# Nanobody variants against an aldolase/citrate lyase family protein

The target is an aldolase/citrate lyase family protein from Gammaproteobacteria.

Target sequence: LIIDLEDSIPLAQKEAARALVPGIVERFRAQGRSDVMVRINQPLELAVRDLEAAVIAGVDAIKITKVEGPEHLRLLDEMVT

Starting nanobody, numbered sequentially rather than by an antibody scheme: QVQLQESGGGLVQAGGSLRLSCAASGGILSHLPMAWFRQAPGKAREFAAGIDHNGRSTDYEDSVKGRFTISRDNAKNTMYLQMNSLKPEDTAVYYCAAMYAFILRTTRREDHFDYWGKGTQVTVSS

Computed backbone of the complex, before any changes:
């Protein structure tokens, strides 16, 4: 299951969507799901906000849409560890 | 863009060993989680082994645990599968795969993987 903060959410609503992530994750975990993923936005300014919301207990992976190079991926990885 | 190429397959006697390699083009793959899947004749493609981006976390399907070892050399952008004590049941096309994600826990789900190689045939004769 993928919680999509990127493609399915208009820019004006992304902060509100981030706030819903913990409740959605808790609901999926209560249903016995163990495959919960969050898809984050590509622009780094948005991605930072997305990671703050998504790197929580119950999220198994962070899906990304595009990486501009190895250093971009390394930076994101450092933010989640 | 991103390409994965398997090598090292072939014919081997039961009890023998093979080492598969998966070469990745593009530096991004040295930061992505990777896995080996296999597809036996007439069966669905199934997870065999997985490894996270830095090689510290590995996972193995029960039937290969203790016999197969997954590893990676990120300086060479290559993932490996050392297959020992091979059995006829290990006969399959072996695929390497990578996912465009950061794994917080390993995954065995085929639909989580975004990039796939063409496969390499492993045949184990009795």

All structures here are predicted, and every statement about binding rests on computed assessments of their interfaces rather than on measurement.

## CDR3 along the target strand

The first variant carries Y100E+F102I in CDR3, and its predicted affinity is far higher than that of the starting nanobody. Both positions keep their backbone hydrogen bonds, to target I64 and I62 respectively. E100 gives up the tyrosine's packing on I64, while I102 lies against target I64, L73 and L76 without reaching D77. Binder L104 gains contact with target V80. Less aromatic bulk may let the loop settle better, although neither replacement can be credited alone. This variant becomes the working design.

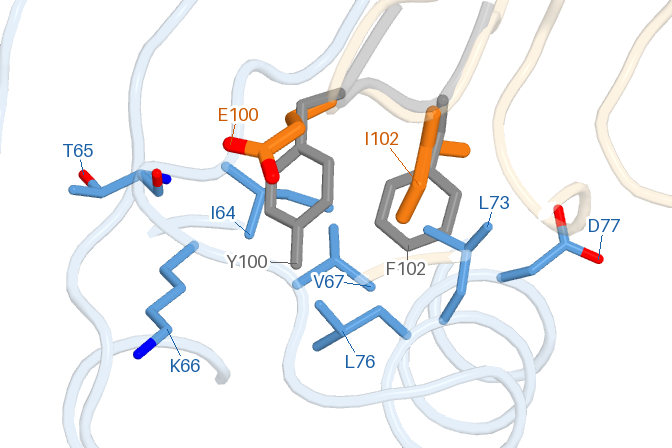
Y100E+F102I near target I64, V67, L73 and L76, with old side chains in gray, new ones in orange and target residues in blue. The close-ups each come from a single predicted structure, whose polar contacts are dashed; the discussion ignores those that don't recur across predictions.

With T106S+D111E, predicted affinity rises again, and both replacements are kept. Position 106 only grazes target D35 and D60 before and after, and position 111 has no lasting contact in either form. The backbone of binder R109 gains a hydrogen bond to D35, so the benefit may come indirectly, through the shape of the loop.

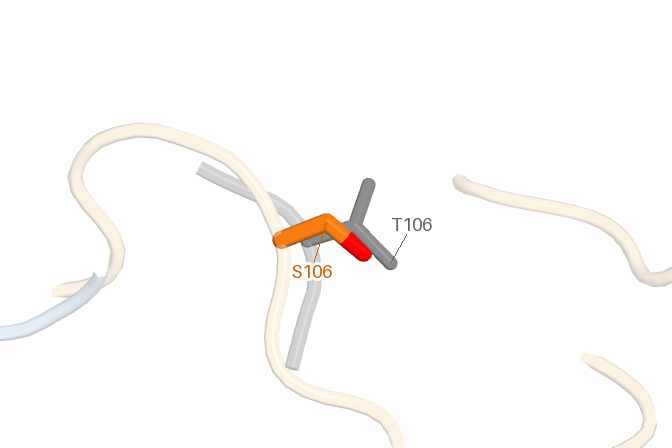
T106S, with no target residue near enough to be shown.

E100Y+I103P lowers predicted affinity and is not retained. The tyrosine preserves the hydrogen bonds to target I64 and V67 and adds packing on I64 and T65. Proline, like isoleucine, makes only marginal contact with target D60 and A61. Further along, binder T107 and R109 lose their hydrogen bonds to target D35, perhaps because proline constrains the intervening backbone.

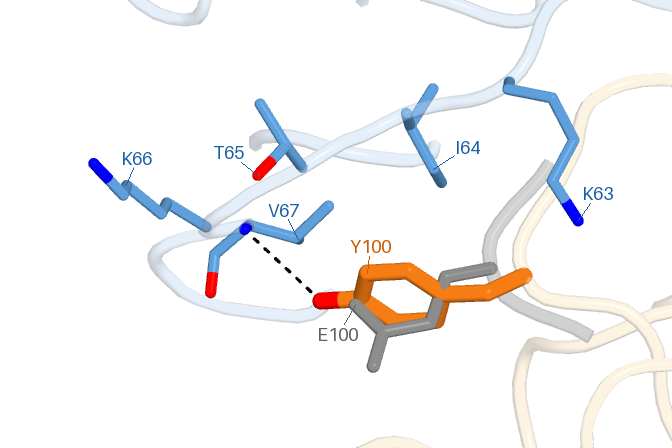
E100Y beside the target segment from K63 to V67.

Predicted affinity falls sharply for L104I+R105L, which cannot be placed reliably on the target. In the working design, L104 rests against target V55, V59, I62 and V80, R105 forms a salt bridge with target D60, and both bond to the D60 backbone. Leucine cannot supply that charge, and isoleucine branches closer to the main chain, so either change could be responsible.

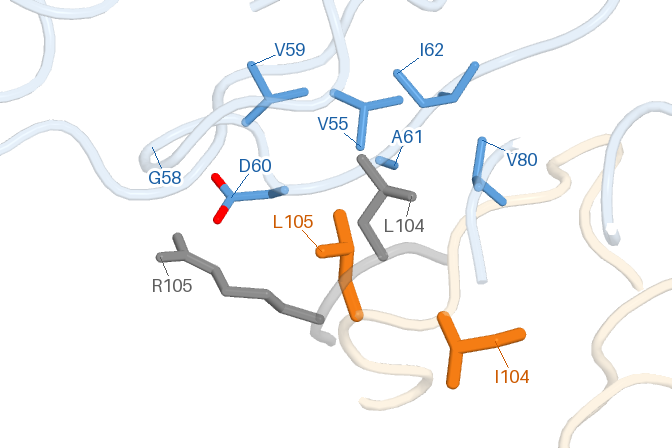
L104I+R105L with target V55, V59, D60, I62 and V80.

## The helix face and the D35 loop

I102L+T107G has higher predicted affinity and becomes the working design. L102 keeps the backbone bond to target I62 but trades packing on I64 for D77 and V80, extending along the helix that carries L73 and L76. Glycine gives up the threonine's hydrogen bond to target D35. Binder S106 takes over that role and also bonds to the backbone of target D60, a rearrangement that glycine's flexibility may permit.

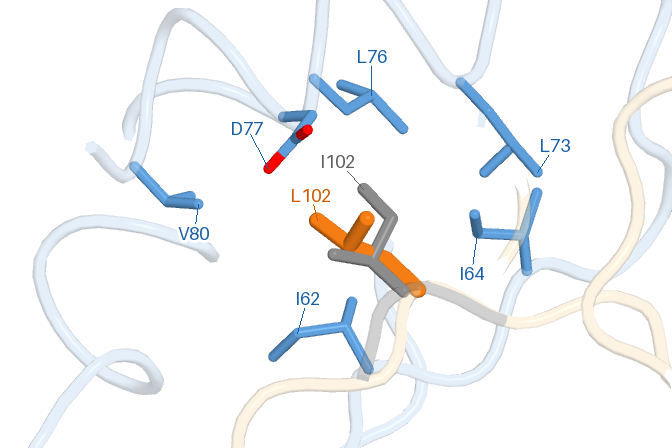
I102L among target I62, I64, L73, L76, D77 and V80.

For A101I+L102Y, predicted affinity is much lower, and no dependable binding arrangement emerges. A101 sits in light contact with target M37, I62 to I64 and L73, next to the point where L102 meets the helix. Both replacements add bulk, which plausibly crowds the closely paired backbones.

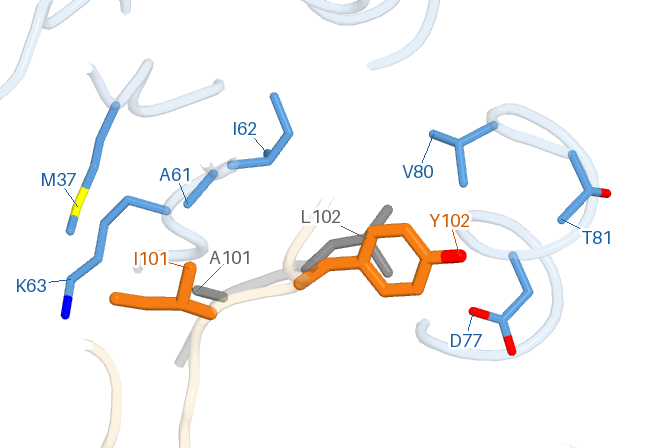
A101I+L102Y near target M37, I62, K63, D77 and V80.

S106D+G107T brings a fall in predicted affinity. T107 regains its hydrogen bond to target D35, but D106 loses the serine's bonds to D35 and D60, and the backbone of binder R108 also releases D35. An aspartate next to these acidic target residues is probably repelled, and the restored threonine does not make up the difference.

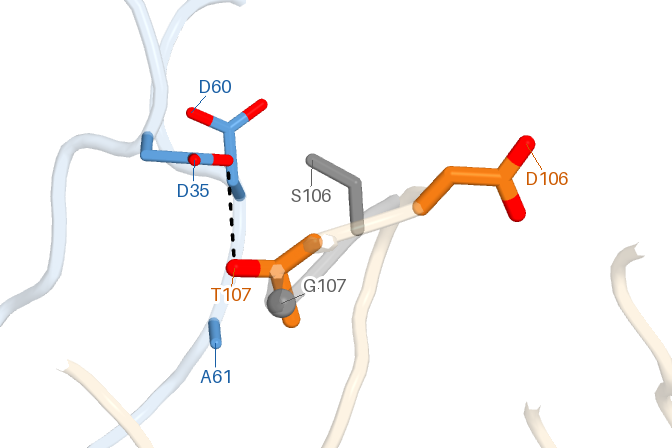
S106D+G107T beside target D35, D60 and A61.

Predicted affinity is also lower with R56Q+L104K. In CDR2, glutamine removes the salt bridge from R56 to target D77. K104 forms its own salt bridge with D77, touches target V80 and retains the backbone bond to D60, but it abandons the leucine's packing on V55, V59 and I62. The new charge pair seems a poor exchange for what is lost.

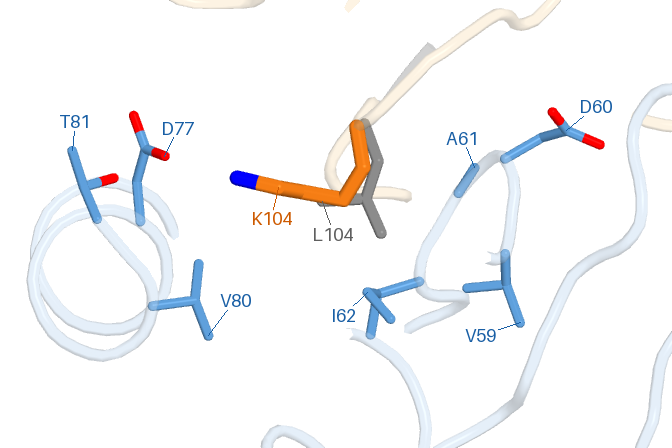
L104K near target V59, D60, I62, D77 and V80.

A101P+R108K causes a steep drop in predicted affinity, leaving the nanobody's position on the target uncertain. R108 had bonded to target D35 through its backbone, which lysine could in principle also do. Proline is the likelier cause, since it restricts the main chain between binder residues 100 and 102, both paired with the target strand. The working design still carries A101 and R108.

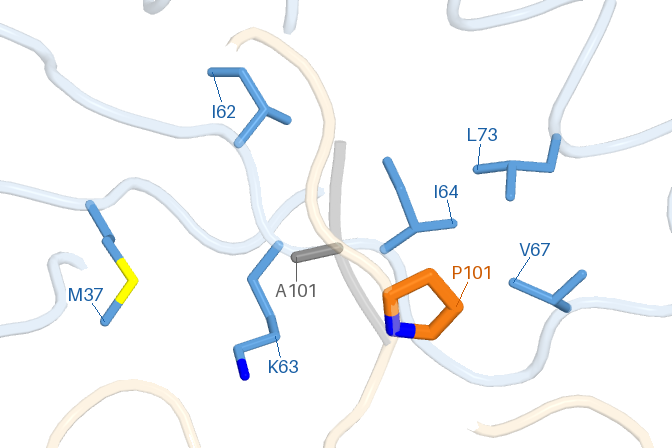
A101P with target M37, I62, K63, I64, V67 and L73.

## CDR1 and the flanks of CDR3

With I28L+L102I, predicted affinity falls. In CDR1, residue 28 shifts from target V67 and G69 to P70. I102 returns to target I64 and loses D77 and V80, although binder L104 picks up V80. Together with the earlier I102L variant, this suggests that leucine suits position 102 better, but neither comparison isolates it.

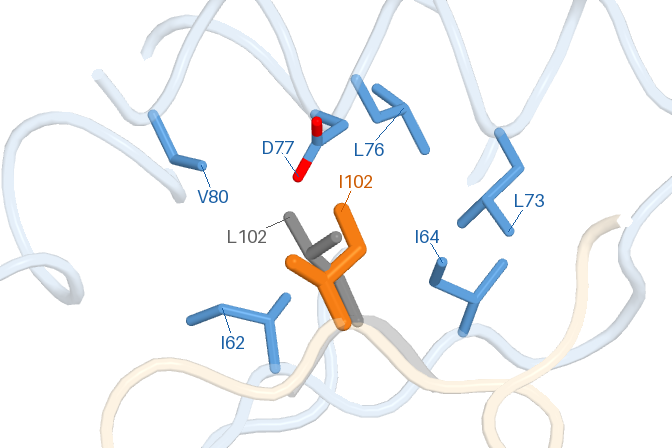
L102I against target I64, L73, L76, D77 and V80.

L29T+H112N raises predicted affinity, and the pair is carried forward. Binder T29 only brushes target P70, where leucine had no persistent contact. N112 keeps the histidine's packing on target M37 but loses L1, I2 and D35. The clearest gain is at binder S30, which now lies against target V67 and G69 and hydrogen-bonds to the G69 backbone, as I28 and E100 withdraw their packing from V67. A repositioned CDR1 may explain the improvement.

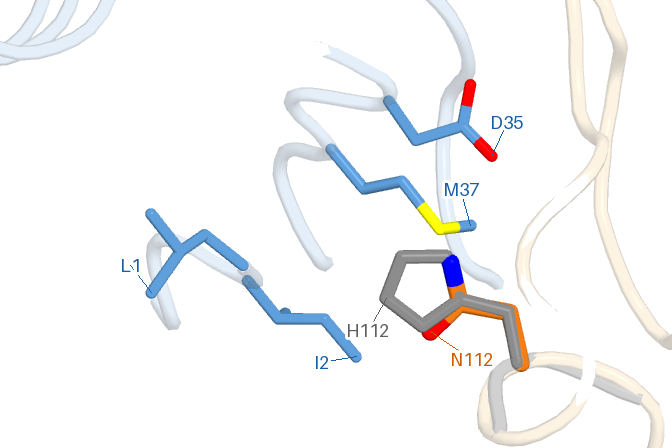
H112N near target L1, I2, D35 and M37.

Predicted affinity is far lower for L102K+D114H, for which no credible complex is obtained. Lysine puts a charge where leucine packs against target L76 and D77, in largely nonpolar surroundings. Histidine removes the acidic partner in the salt bridge between binder D114 and target K63. Either could destabilize the interface.

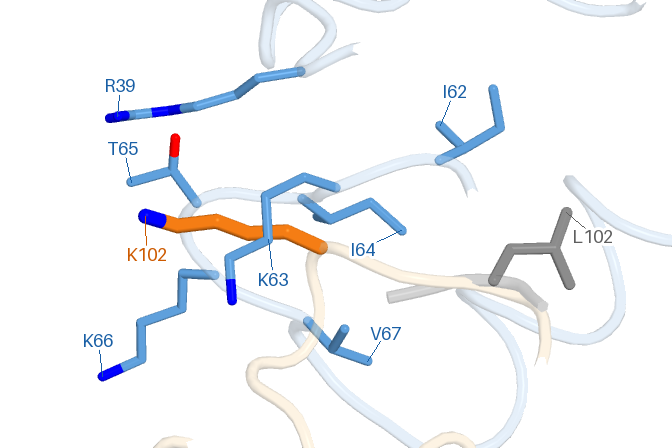
L102K, with the variant superimposed on the earlier design's pose, near target I62 to V67.

S30G+E100Y likewise produces a large fall in predicted affinity. Glycine lacks the hydroxyl through which S30 bonds to the backbones of target V67 and G69, and binder I28 moves back against those residues. Y100 keeps the backbone pairing with target I64 and packs on V67, but loses the glutamate's contact with K66 and its hydrogen bond to V67. Polar groups appear to serve this target loop better than packing alone.

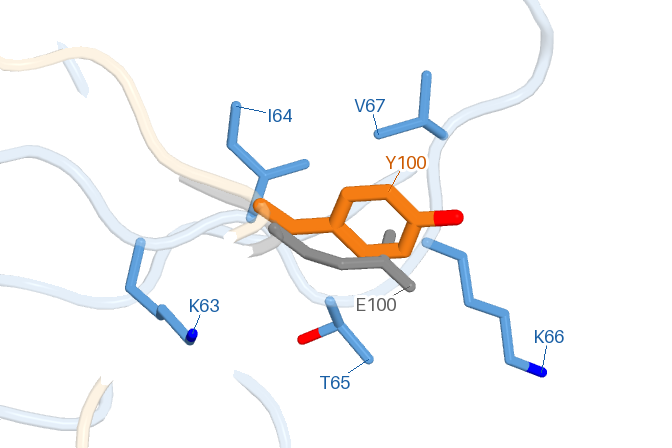
E100Y alongside target K63, I64, T65, K66 and V67.

## Around D60 and the interface edges

L104N+R109Y lowers predicted affinity greatly. Asparagine makes only faint contact with target D60 and A61, losing both the leucine's nonpolar packing and its backbone bond. Y109 still lies against target D35 but hydrogen-bonds to S34 instead. Binder S30 also comes away from target V67 and G69, suggesting that the disturbance spreads across the interface.

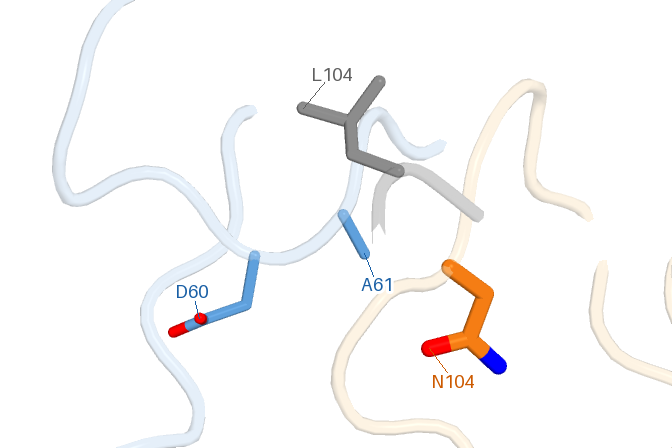
L104N near target D60 and A61, with the previous binder superimposed on the new pose.

For R105F+G107H, predicted affinity drops steeply and the binding mode is unresolved. Phenylalanine cannot replace the salt bridge from R105 to target D60, although it would relieve the arginine's proximity to the like-charged target R29. Histidine adds bulk beside target D35, where glycine may be needed for the loop's present shape.

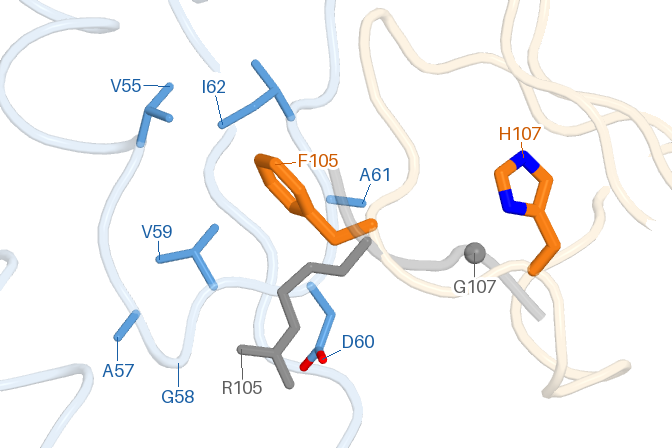
R105F+G107H near target V55 and the stretch from A57 to I62.

H53L+R105Y also has much lower predicted affinity. In CDR2, leucine keeps contact with target L73 and D77 and adds R74, but cannot form the histidine's hydrogen bond to D77. Y105 preserves the packing and backbone bond at target D60 without the salt bridge, and binder S30 again loses its hold. Every variant lacking R105 fares much worse, which suggests that its charge matters, though each carries a second replacement.

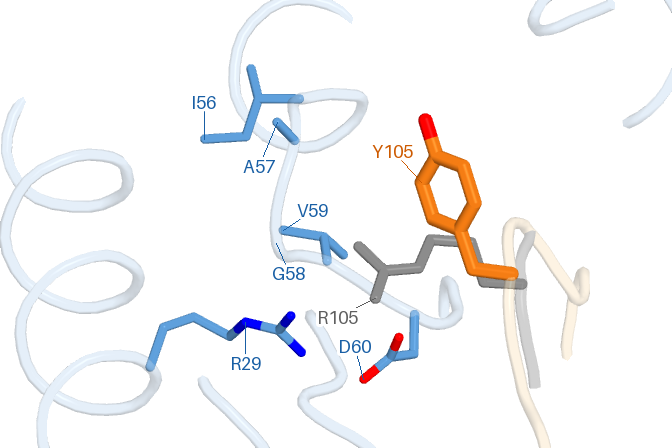
R105Y near target R29, V59 and D60.

Predicted affinity falls with I28R+R108P. R28, replacing an isoleucine that has little contact, gains a salt bridge with target E68 but approaches the positive target K66. Proline has no backbone NH to donate, and the bond from position 108 to target D35 disappears. Binder S106 loses its bonds to D35 and D60, and R109 its bond to D35. Disruption of this network probably outweighs the new charge pair.

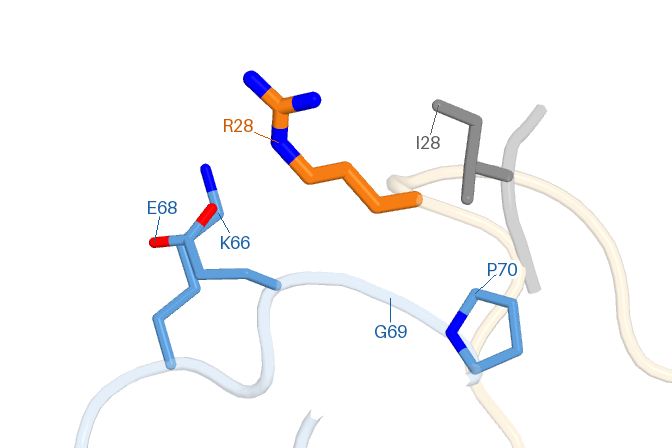
I28R beside target K66, E68, G69 and P70.

L102T+I103Q gives far lower predicted affinity and no well-defined complex. Threonine is shorter and more polar than the leucine that reaches target L76 and D77. I103 has little direct contact, so lost packing at position 102 is the simpler explanation, although glutamine could also alter the loop.

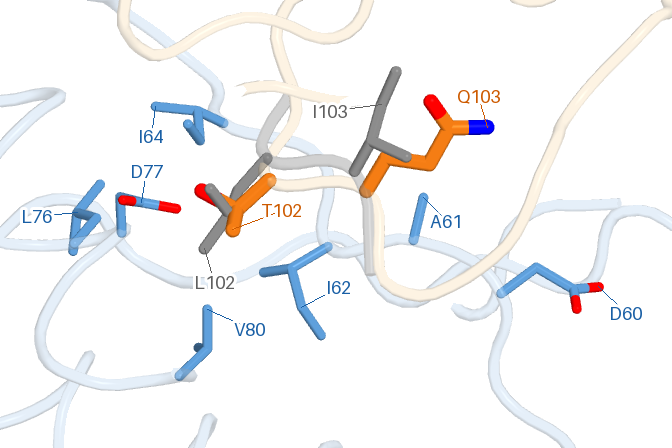
L102T+I103Q with target D60 to I62, I64, L76, D77 and V80.

## The complete interface

The best design overall is the working design reached with L29T+H112N. Relative to the start it carries L29T+Y100E+F102L+T106S+T107G+D111E+H112N. Its predicted affinity is far higher, and its interface is modelled with confidence.

Final sequence: QVQLQESGGGLVQAGGSLRLSCAASGGITSHLPMAWFRQAPGKAREFAAGIDHNGRSTDYEDSVKGRFTISRDNAKNTMYLQMNSLKPEDTAVYYCAAMEALILRSGRREENFDYWGKGTQVTVSS

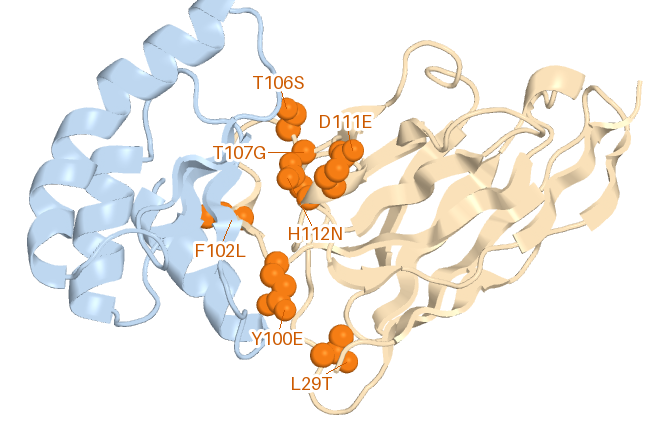
The final complex, with the target in pale blue, the binder in pale orange and side chains that differ from the start as orange spheres.

The predictions favor a CDR3 whose backbone pairs with target I64, I62 and D60 through binder positions 100, 102 and 104. Along this stretch they prefer glutamate at 100, a small residue at 101, and leucine at both 102 and 104, facing the target helix and the nonpolar V55, V59 and I62 patch respectively. Around this core, they favor R105 against target D60, D114 against K63, and serine and glycine at 106 and 107 in a turn that bonds to D35. Binder S30 supplies a hydroxyl to the backbone of target V67 and G69, and H53 a hydrogen bond to D77.

The predicted losses argue against aromatic, charged or small polar residues at 102, polar residues at 104, uncharged ones at 105, an acid at 106, and proline at 101, 103 or 108. They also caution against gaining a salt bridge at the cost of existing packing or backbone bonds. Because all replacements come in pairs, these preferences for individual positions remain inferences.